# Substitutions in a minibinder against an MXAN-0049 immunity domain protein

The starting design is an 80-residue helical minibinder with no reliably predicted way of sitting on its target, the Immunity MXAN-0049 protein domain-containing protein from Oceanospirillales. All structures and binding effects here are computed, not measured.

Target sequence: MKMYVLSADTNHYATFVPVDEDYDEVFGDLWCKGEELSANWPKPLEIELDEEDENKPVGDFGFLFSGSLVLSNRAKELLSGMLSAQDELMQLSLAGEDYWLLNIRNILNALNAEATEFNEVGLLVKRVFDSRLVSSSDFFKIEEDNKTYIYCSERAVDVMKASGLTGLVFEEVDVV

Starting binder: MNKKIIQEQQFIVNNIELFPSISIIKIYFKEHKRFFAKFTKEELKEFLELQKRVVELGKEKGLYTEEEIEYLEEVGKIYQ

Folding the sequences together gives this model.
């Protein structure tokens, strides 16, 4: 069984920022650390390309914030059937086109306790997943890395790779 | 917000081996710099010291290329 961590291909594709520098006064903390965002999402959040990336193409996937993904309509349609019930898609707007912020709220106890290594002060050094603990989930996060990374199943990766969608990099993670 | 940003940066320092490329560190920095205008001088100094620590750990542990290290150093200098 293979599992992956998702990363944005920031070398080839643009990243995004909110247009309004004070977006947090309306939308709050958008770090996607497990909180429900959809109930307090009053309007599409306007986004733009990061100034540094103006010469890069826009991918179907990208980062707005470290714990979340920006999805094109095509990416949203592809992934929506693979999400867990608590996961959310919030409306974004990029120059009048619909985009979506993916908020993964499926937080699993997914690490194999025997193989995972923590240092003397209890910080995670080596993450090893347990296939028995994640077998029904295509996308999830864990508490141990402060919900920073989105992890995904081989099934989800195969679907995304076959789609021709752009903007993601997949890195295999240790699984027992 | 400012405390959460500093705590997040401290988490990166404490768990540097979970960040094997600068891709996600760049995203964190882009996310955090938007709030720098709201930081006190002390908060900004604390954040930038933690960013410097990320660069030092990346060098010590051989995690990042010379180009990646140079990028992180140049970005950090902008806000000193």
């Amino acid at each position: 069984m293979k599992m992956y961590v998702l990363s944005a291909d920031t070398n080839h594709y643009a990243t995004f920022v909110p247009v309004d520098e004070d977006y947090d006064e309306v939308f709050g903390d958008l770090w996607c650390k497990g909180e429900e965002l959809s109930a307090n999402w009053p309007k599409p959040l306007e986004i733009e390309l990061d100034e540094e990336d103006e010469n890069k193409p826009v991918g179907d996937f990208g980062f707005l914030f470290s714990g979340s993904l920006v999805l094109s309509n095509r990416a949203k349609e592809l992934l929506s059937g693979m999400l867990s019930a608590q996961d959310e898609l919030m409306q974004l707007s990029l120059a009048g086109e619909d985009y979506w912020l993916l908020n993964i709220r499926n937080i699993l106890n997914a690490l194999n306790a025997e193989a995972t290594e923590f240092n003397e002060v209890g910080l995670l050094v080596k993450r090893v997943f347990d296939s028995r603990l994640v077998s029904s989930s295509d996308f999830f996060k864990i508490e141990e890395d402060n919900k920073t990374y989105i992890y995904c199943s081989e099934r989800a990766v195969d679907v995304m790779k076959a789609s021709g969608l752009t903007g993601l990099v997949f890195e295999e993670v240790d699984v027992v | 917000m400012n405390k959460k940003i500093i705590q997040e940066q401290q988490f990166i320092v404490n768990n540097i081996e979970l960040f094997p490329s600068i891709s996600i560190i760049k995203i964190y920095f882009k996310e955090h710099k938007r709030f720098f205008a709201k930081f006190t001088k002390e908060e900004l100094k604390e954040f930038l010291e933690l960013q410097k620590r990320v660069v030092e750990l990346g060098k010590e542990k051989g995690l990042y290329t010379e180009e990646e290290i140079e990028y992180l150093e140049e970005v950090g200098k902008i806000y000193q």

Each candidate is made from, and compared with, the best design so far, called the parent. Substitutions always refer to the binder.

## P20L and Y28H

With P20L in a loop and Y28H in helix 2, predicted affinity falls. The pair frees a constrained backbone and shrinks an aromatic ring, but neither design docks convincingly, so contacts cannot explain the drop.

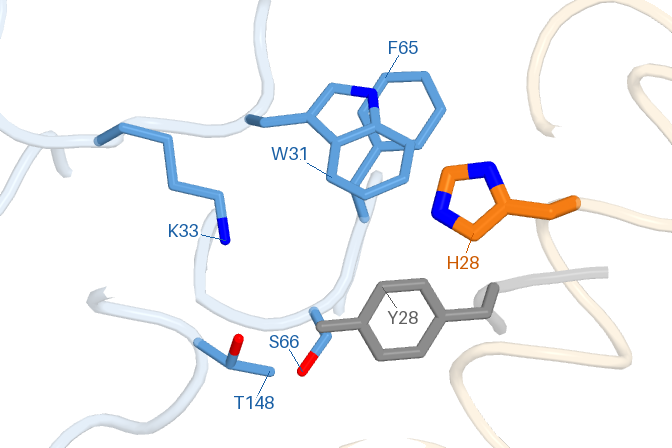
Y28H with target Trp31, Phe65 and Ser66; in close-ups the old side chain is gray, the new one orange and target residues blue. Throughout, dashed lines are the polar contacts of just the one model drawn; the text goes by what most predictions agree on, which may be fewer bonds.

## E17Y and Y71H

Combining E17Y in the loop with Y71H in helix 4 is computed to be unfavorable. One acid is removed and one tyrosine becomes smaller and more polar, yet the placement stays unresolved.

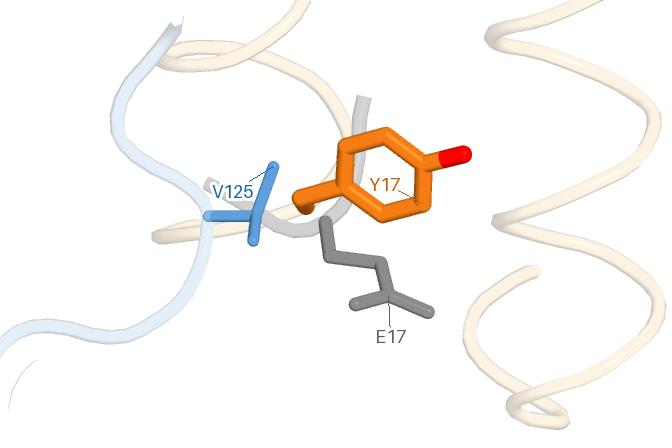
E17Y with target Val125.

## N14K and L18I

N14K in helix 1 plus L18I in the loop ranks worse. The added positive charge and altered branching yield no dependable binding mode to interpret.

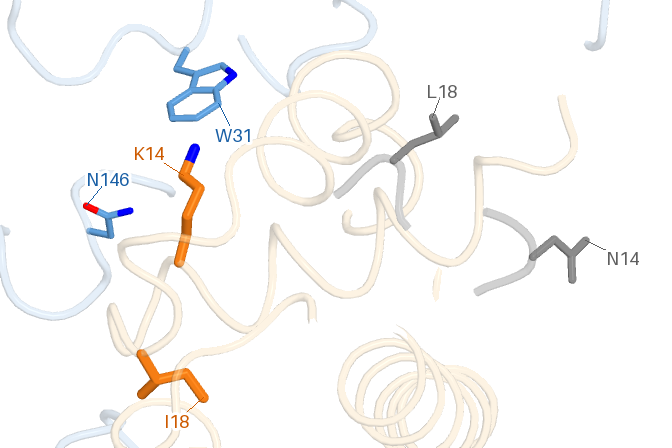
L18I and N14K with target Trp31 and Asn146, the old binder laid onto the new pose.

## E8P and Y28F

Computed binding goes down with E8P and Y28F. Proline may disturb helix 1, and phenylalanine lacks tyrosine's hydroxyl, but there is still no trustworthy interface to inspect. The starting design remains the parent.

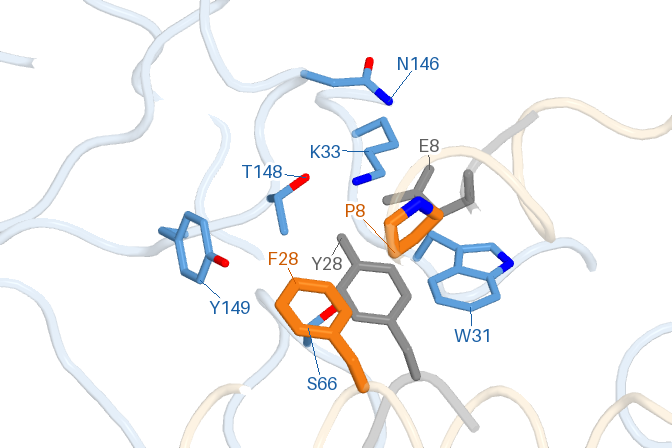
Y28F and E8P with target Trp31, Ser66 and Asn146.

## S23N and F36L

With S23N and F36L, both in helix 2, predicted affinity rises sharply. A defined pose appears, with helix 2 against target Trp31 and Phe65 and its Lys30 paired with target Asp50 and Glu52.

Neither new residue touches the target consistently, so contacts don't explain the gain. An effect on how the helix packs or presents itself is possible. This candidate becomes the parent.

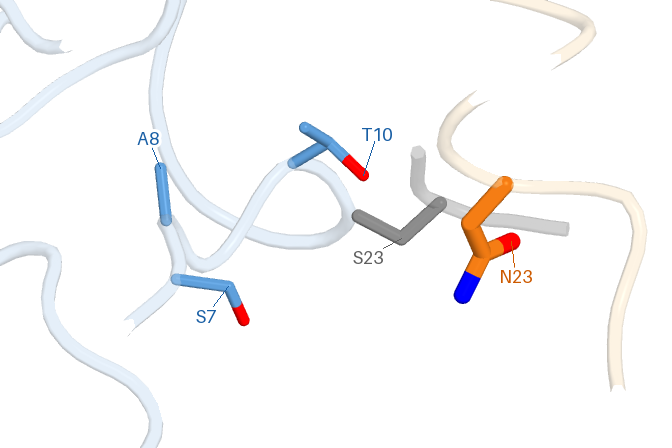
S23N with target Ser7, Ala8 and Thr10.

## K30F and R34Y

K30F and R34Y, also in helix 2, are expected to hurt badly, and the pose becomes uncertain. In the parent, Lys30 forms its two salt bridges, while Arg34 hydrogen-bonds to the target backbone at Pro18 and Asp20. Aromatic rings probably make poor replacements for flexible, positive side chains on this acidic surface.

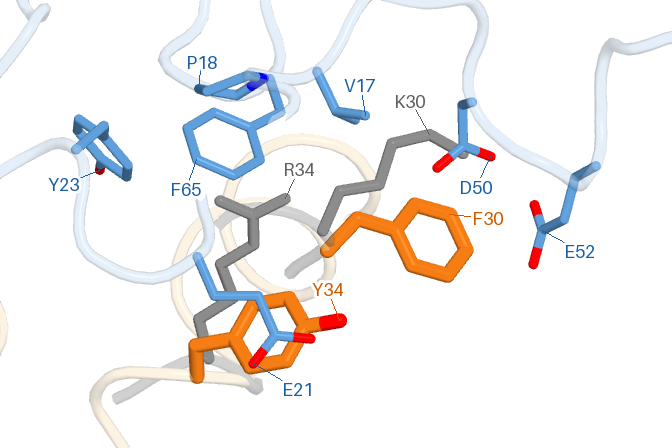
K30F and R34Y with target Pro18, Glu21, Asp50 and Glu52, the variant laid onto the earlier pose.

## E31A and R34K

The helix 2 pair E31A and R34K ranks better. Ala31 gives up the glutamate's contacts with target Trp31 and Ser66 but still touches Phe65. Lys34 bonds to the target backbone at Pro18 and Val19 and adds a salt bridge to Glu48. Binder Asn23 now reaches target Ala8 and Thr10.

The new ion pair could be responsible, as could removing an acid from beside an aromatic patch. Both substitutions carry forward.

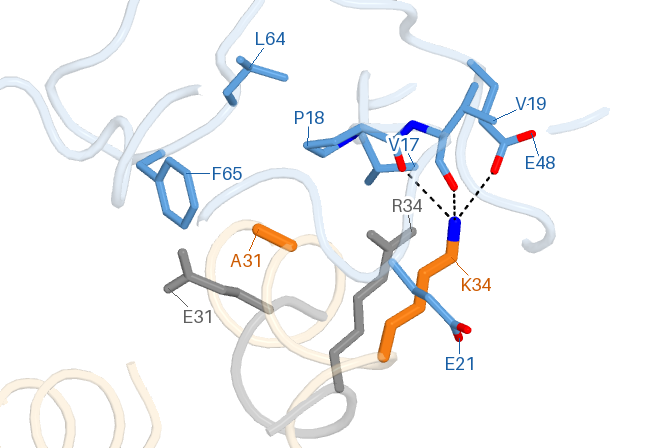
R34K and E31A with target Pro18, Val19, Glu48 and Phe65.

## L18F and F35A

Predicted affinity falls with L18F in the loop and F35A in helix 2. Phe18 keeps leucine's contact with target Leu124 and its backbone hydrogen bond to Tyr149, and also reaches Leu123 and Asp145. Ala35, however, only grazes target Glu21, where the phenylalanine lay against Tyr23 and Asp24. Losing that ring plausibly outweighs the extra loop contacts.

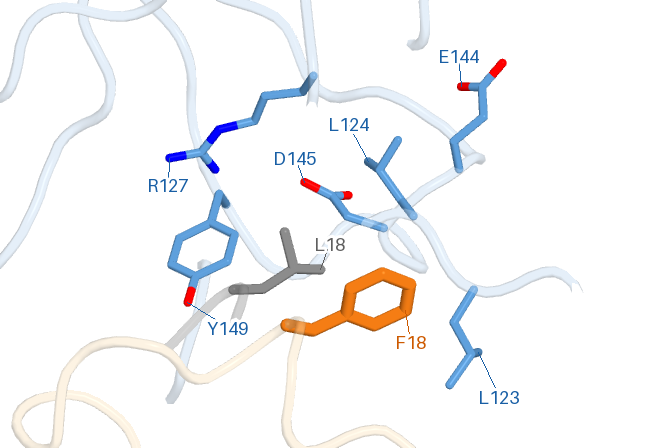
L18F with target Leu123, Leu124, Asp145 and Tyr149.

## L18F and F19L

Pairing L18F with the adjacent F19L is computed to be unfavorable. Phe18 spreads over target Leu124, Arg127, Asp145 and Tyr149 but loses the backbone hydrogen bond, while position 19 shifts from target Thr148 to Tyr149. Both candidates with Phe18 trail the parent, which hints that extra bulk here buys little.

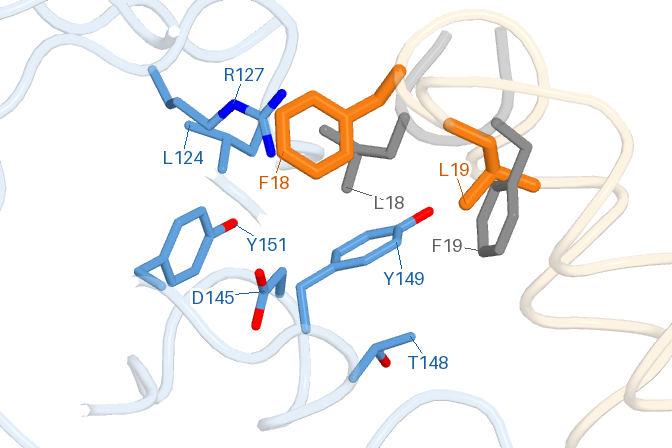
L18F and F19L with target Leu124, Arg127, Thr148 and Tyr149.

## L18H and A31E

L18H and A31E send computed binding far down, leaving no reliable pose. A polar ring replaces the leucine on target Leu124, and an acid returns beside target Phe65. An earlier parent docked with Glu31, so the acid alone may not account for this.

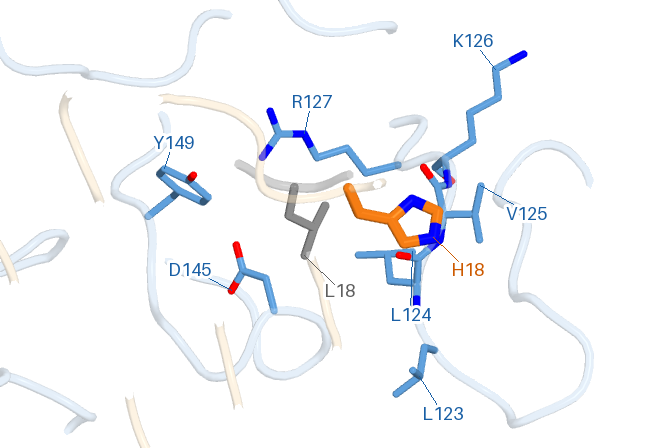
L18H with target Leu124, Arg127 and Tyr149, the variant laid onto the earlier pose.

## L18T and K33H

With L18T in the loop and K33H in helix 2, the design ranks much worse. Thr18 hydrogen-bonds to the target backbone at Leu124 and Val125, but the bond to Tyr149 goes. Binder Lys33 had salt bridges to target Asp50 and Glu51, whereas the shorter, mostly neutral histidine just brushes Asp50. The new hydrogen bonds apparently cannot cover these losses.

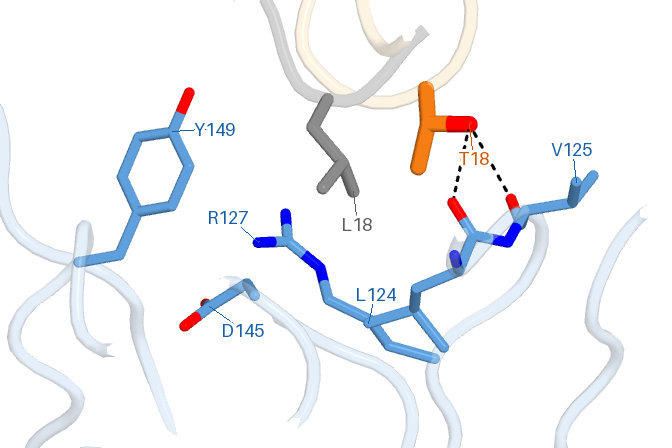
L18T with target Leu124, Val125 and Tyr149.

## K26F and K30R

Predicted affinity falls steeply with K26F and K30R in helix 2, and the docking becomes unreliable. Lys26 had hydrogen-bonded to target Thr10, which phenylalanine's side chain cannot do. Lys30 lay along target Thr15 and paired with Glu52 and Asp53. Arginine preserves that charge, so its bulkier tip or the change at 26 may be the problem.

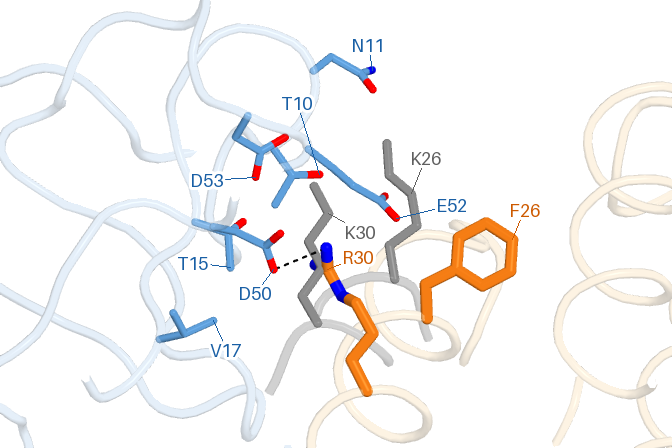
K30R and K26F with target Thr10, Thr15, Glu52 and Asp53.

## E8L and Y71A

E8L in helix 1 with Y71A in helix 4 is computed to be strongly unfavorable. Leu8 rests on target Trp31 just as the glutamate did, while Ala71 loses tyrosine's hydrogen bond to target Glu52. These modest contact changes hardly explain so large a drop. Removing the tyrosine might also loosen the binder's fold.

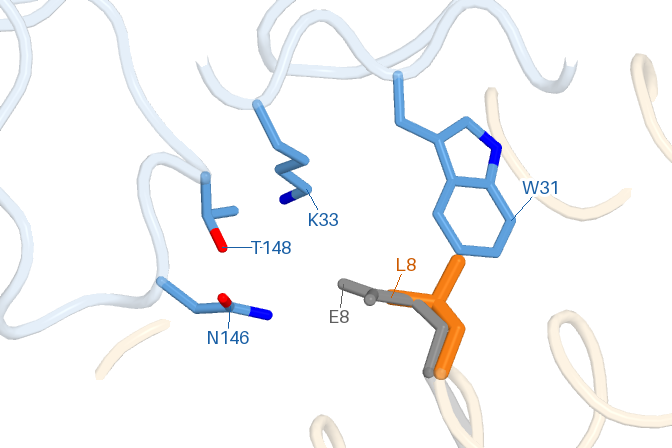
E8L with target Trp31, Lys33 and Asn146.

## A31Q and H32Y

Computed binding goes up with A31Q and H32Y in helix 2. Where alanine touched only target Phe65, Gln31 also reaches Val17 and Leu64 and hydrogen-bonds to the backbone of Phe16 and Leu64. Tyr32 keeps histidine's contact with target Phe65 and adds Trp31.

A neutral amide can satisfy backbone groups without burying a charge, and a larger ring covers more aromatic surface, so either may contribute. This is the new parent, although binder Lys26 loses its bond to target Thr10.

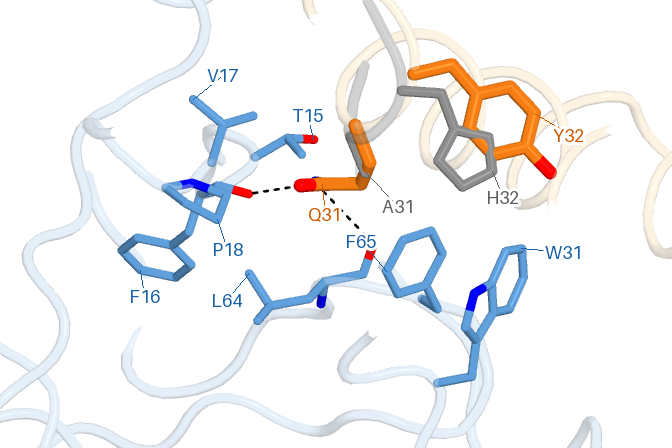
A31Q and H32Y with target Phe16, Trp31, Leu64 and Phe65.

## F19V and I27L

F19V in the loop and I27L in helix 2 leave predicted affinity about unchanged. Val19 leaves target Thr148 and only skims Tyr149, and binder Leu18 loses its backbone bond to Tyr149. Leu27 keeps target Phe63 and trades Thr10 for Leu64 and Phe65. The changes may be minor or may cancel, and the parent stays.

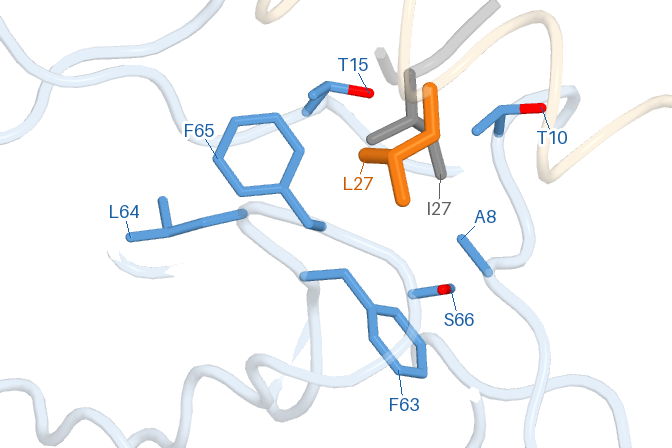
I27L with target Thr10, Phe63, Leu64 and Phe65.

## I27L and F29Y

Paired with F29Y in helix 2, I27L again ranks level with the parent. Leu27 makes the same trade, and neither ring at 29 has a lasting target contact. Position 27 seems to accept either aliphatic shape. Neither substitution is kept.

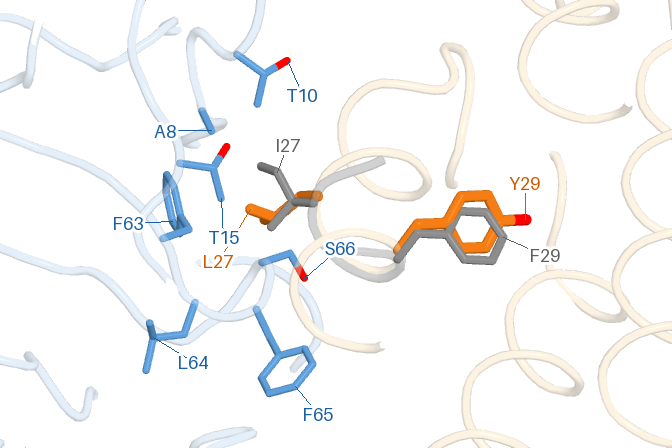
I27L and F29Y with target Phe63, Leu64 and Phe65.

## K4F and F35K

K4F in helix 1 and F35K in helix 2 are expected to hurt substantially. Phe4 lies on target Trp31 and Lys33, abandoning a salt bridge to Asp29. Lys35 gains a salt bridge to target Asp24 but loses the packing on Tyr23. Binder Tyr28 also comes off target Trp31 and Phe65. Exchanging charge and ring between these sites seems to unsettle the aromatic center of the interface.

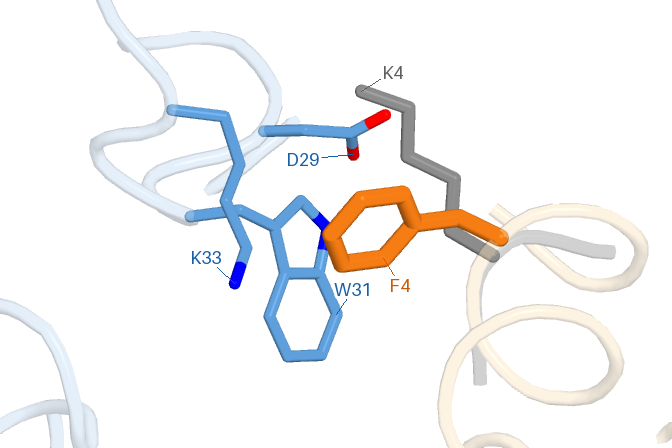
K4F with target Asp29, Trp31 and Lys33.

## E8Q and Q31W

Predicted affinity falls with E8Q in helix 1 and Q31W in helix 2. Gln8 stays on target Trp31 but loses the salt bridge to target Lys33. The new tryptophan contacts target Pro18, Tyr23, Trp31 and Phe65 and hydrogen-bonds to Tyr23, yet forfeits both of glutamine's backbone bonds. Binder Tyr32 also leaves target Phe65. The broader packing probably fails to repay those specific interactions.

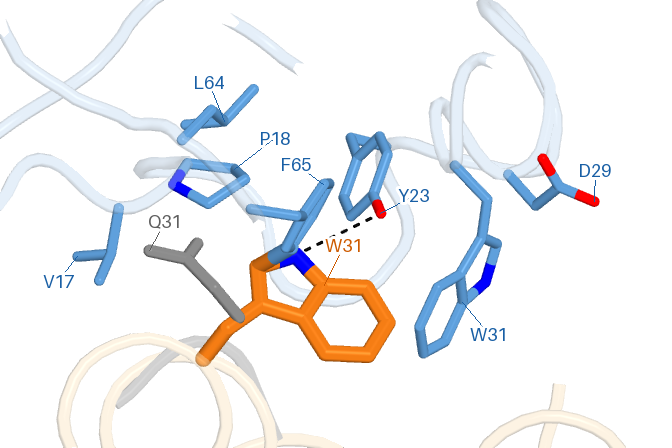
Q31W with target Pro18, Tyr23, Trp31 and Phe65.

## The resulting design

The best design overall is the A31Q and H32Y candidate, which differs from the start by S23N, E31Q, H32Y, R34K and F36L. It ranks far better than the start, and its interface is confidently predicted.

Final binder: MNKKIIQEQQFIVNNIELFPSINIIKIYFKQYKKFLAKFTKEELKEFLELQKRVVELGKEKGLYTEEEIEYLEEVGKIYQ

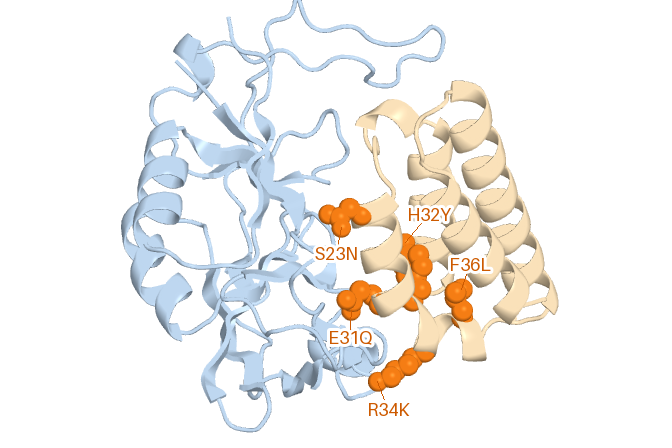
The whole final complex, with the target pale blue, the binder pale orange and side chains that differ from the start as orange spheres.

## What this target wants

Every substitution came with a partner, so preferences at single positions are inferences.

The predictions favor an interface carried by helix 2, with a hydrophobic center. Binder Tyr28 and Tyr32 cover target Trp31 and Phe65, isoleucine or leucine at 27 meets Phe63, and Phe35 lies on target Tyr23. Neutral amides supply hydrogen bonds: binder Gln31 to the backbone of target Phe16 and Leu64, and binder Asn23 to Ser7, Ala8 and Thr10. Leu36 arrived with the first defined pose, though its role is unexplained.

Around that center, the predictions favor lysines facing the target's acids: binder 30 and 33 at the Asp50 to Asp53 loop, 34 at Glu48, 38 at Asp22 and 4 at Asp29. Binder Glu8 complements target Lys33, and leucine remains the best-supported choice at 18.

They argue against replacing those lysines with rings, removing the ring at 35, putting an acid or a very bulky residue at 31, and stripping Tyr71 down to alanine. Extra contacts are not expected to help when they cost a well-placed salt bridge or backbone hydrogen bond.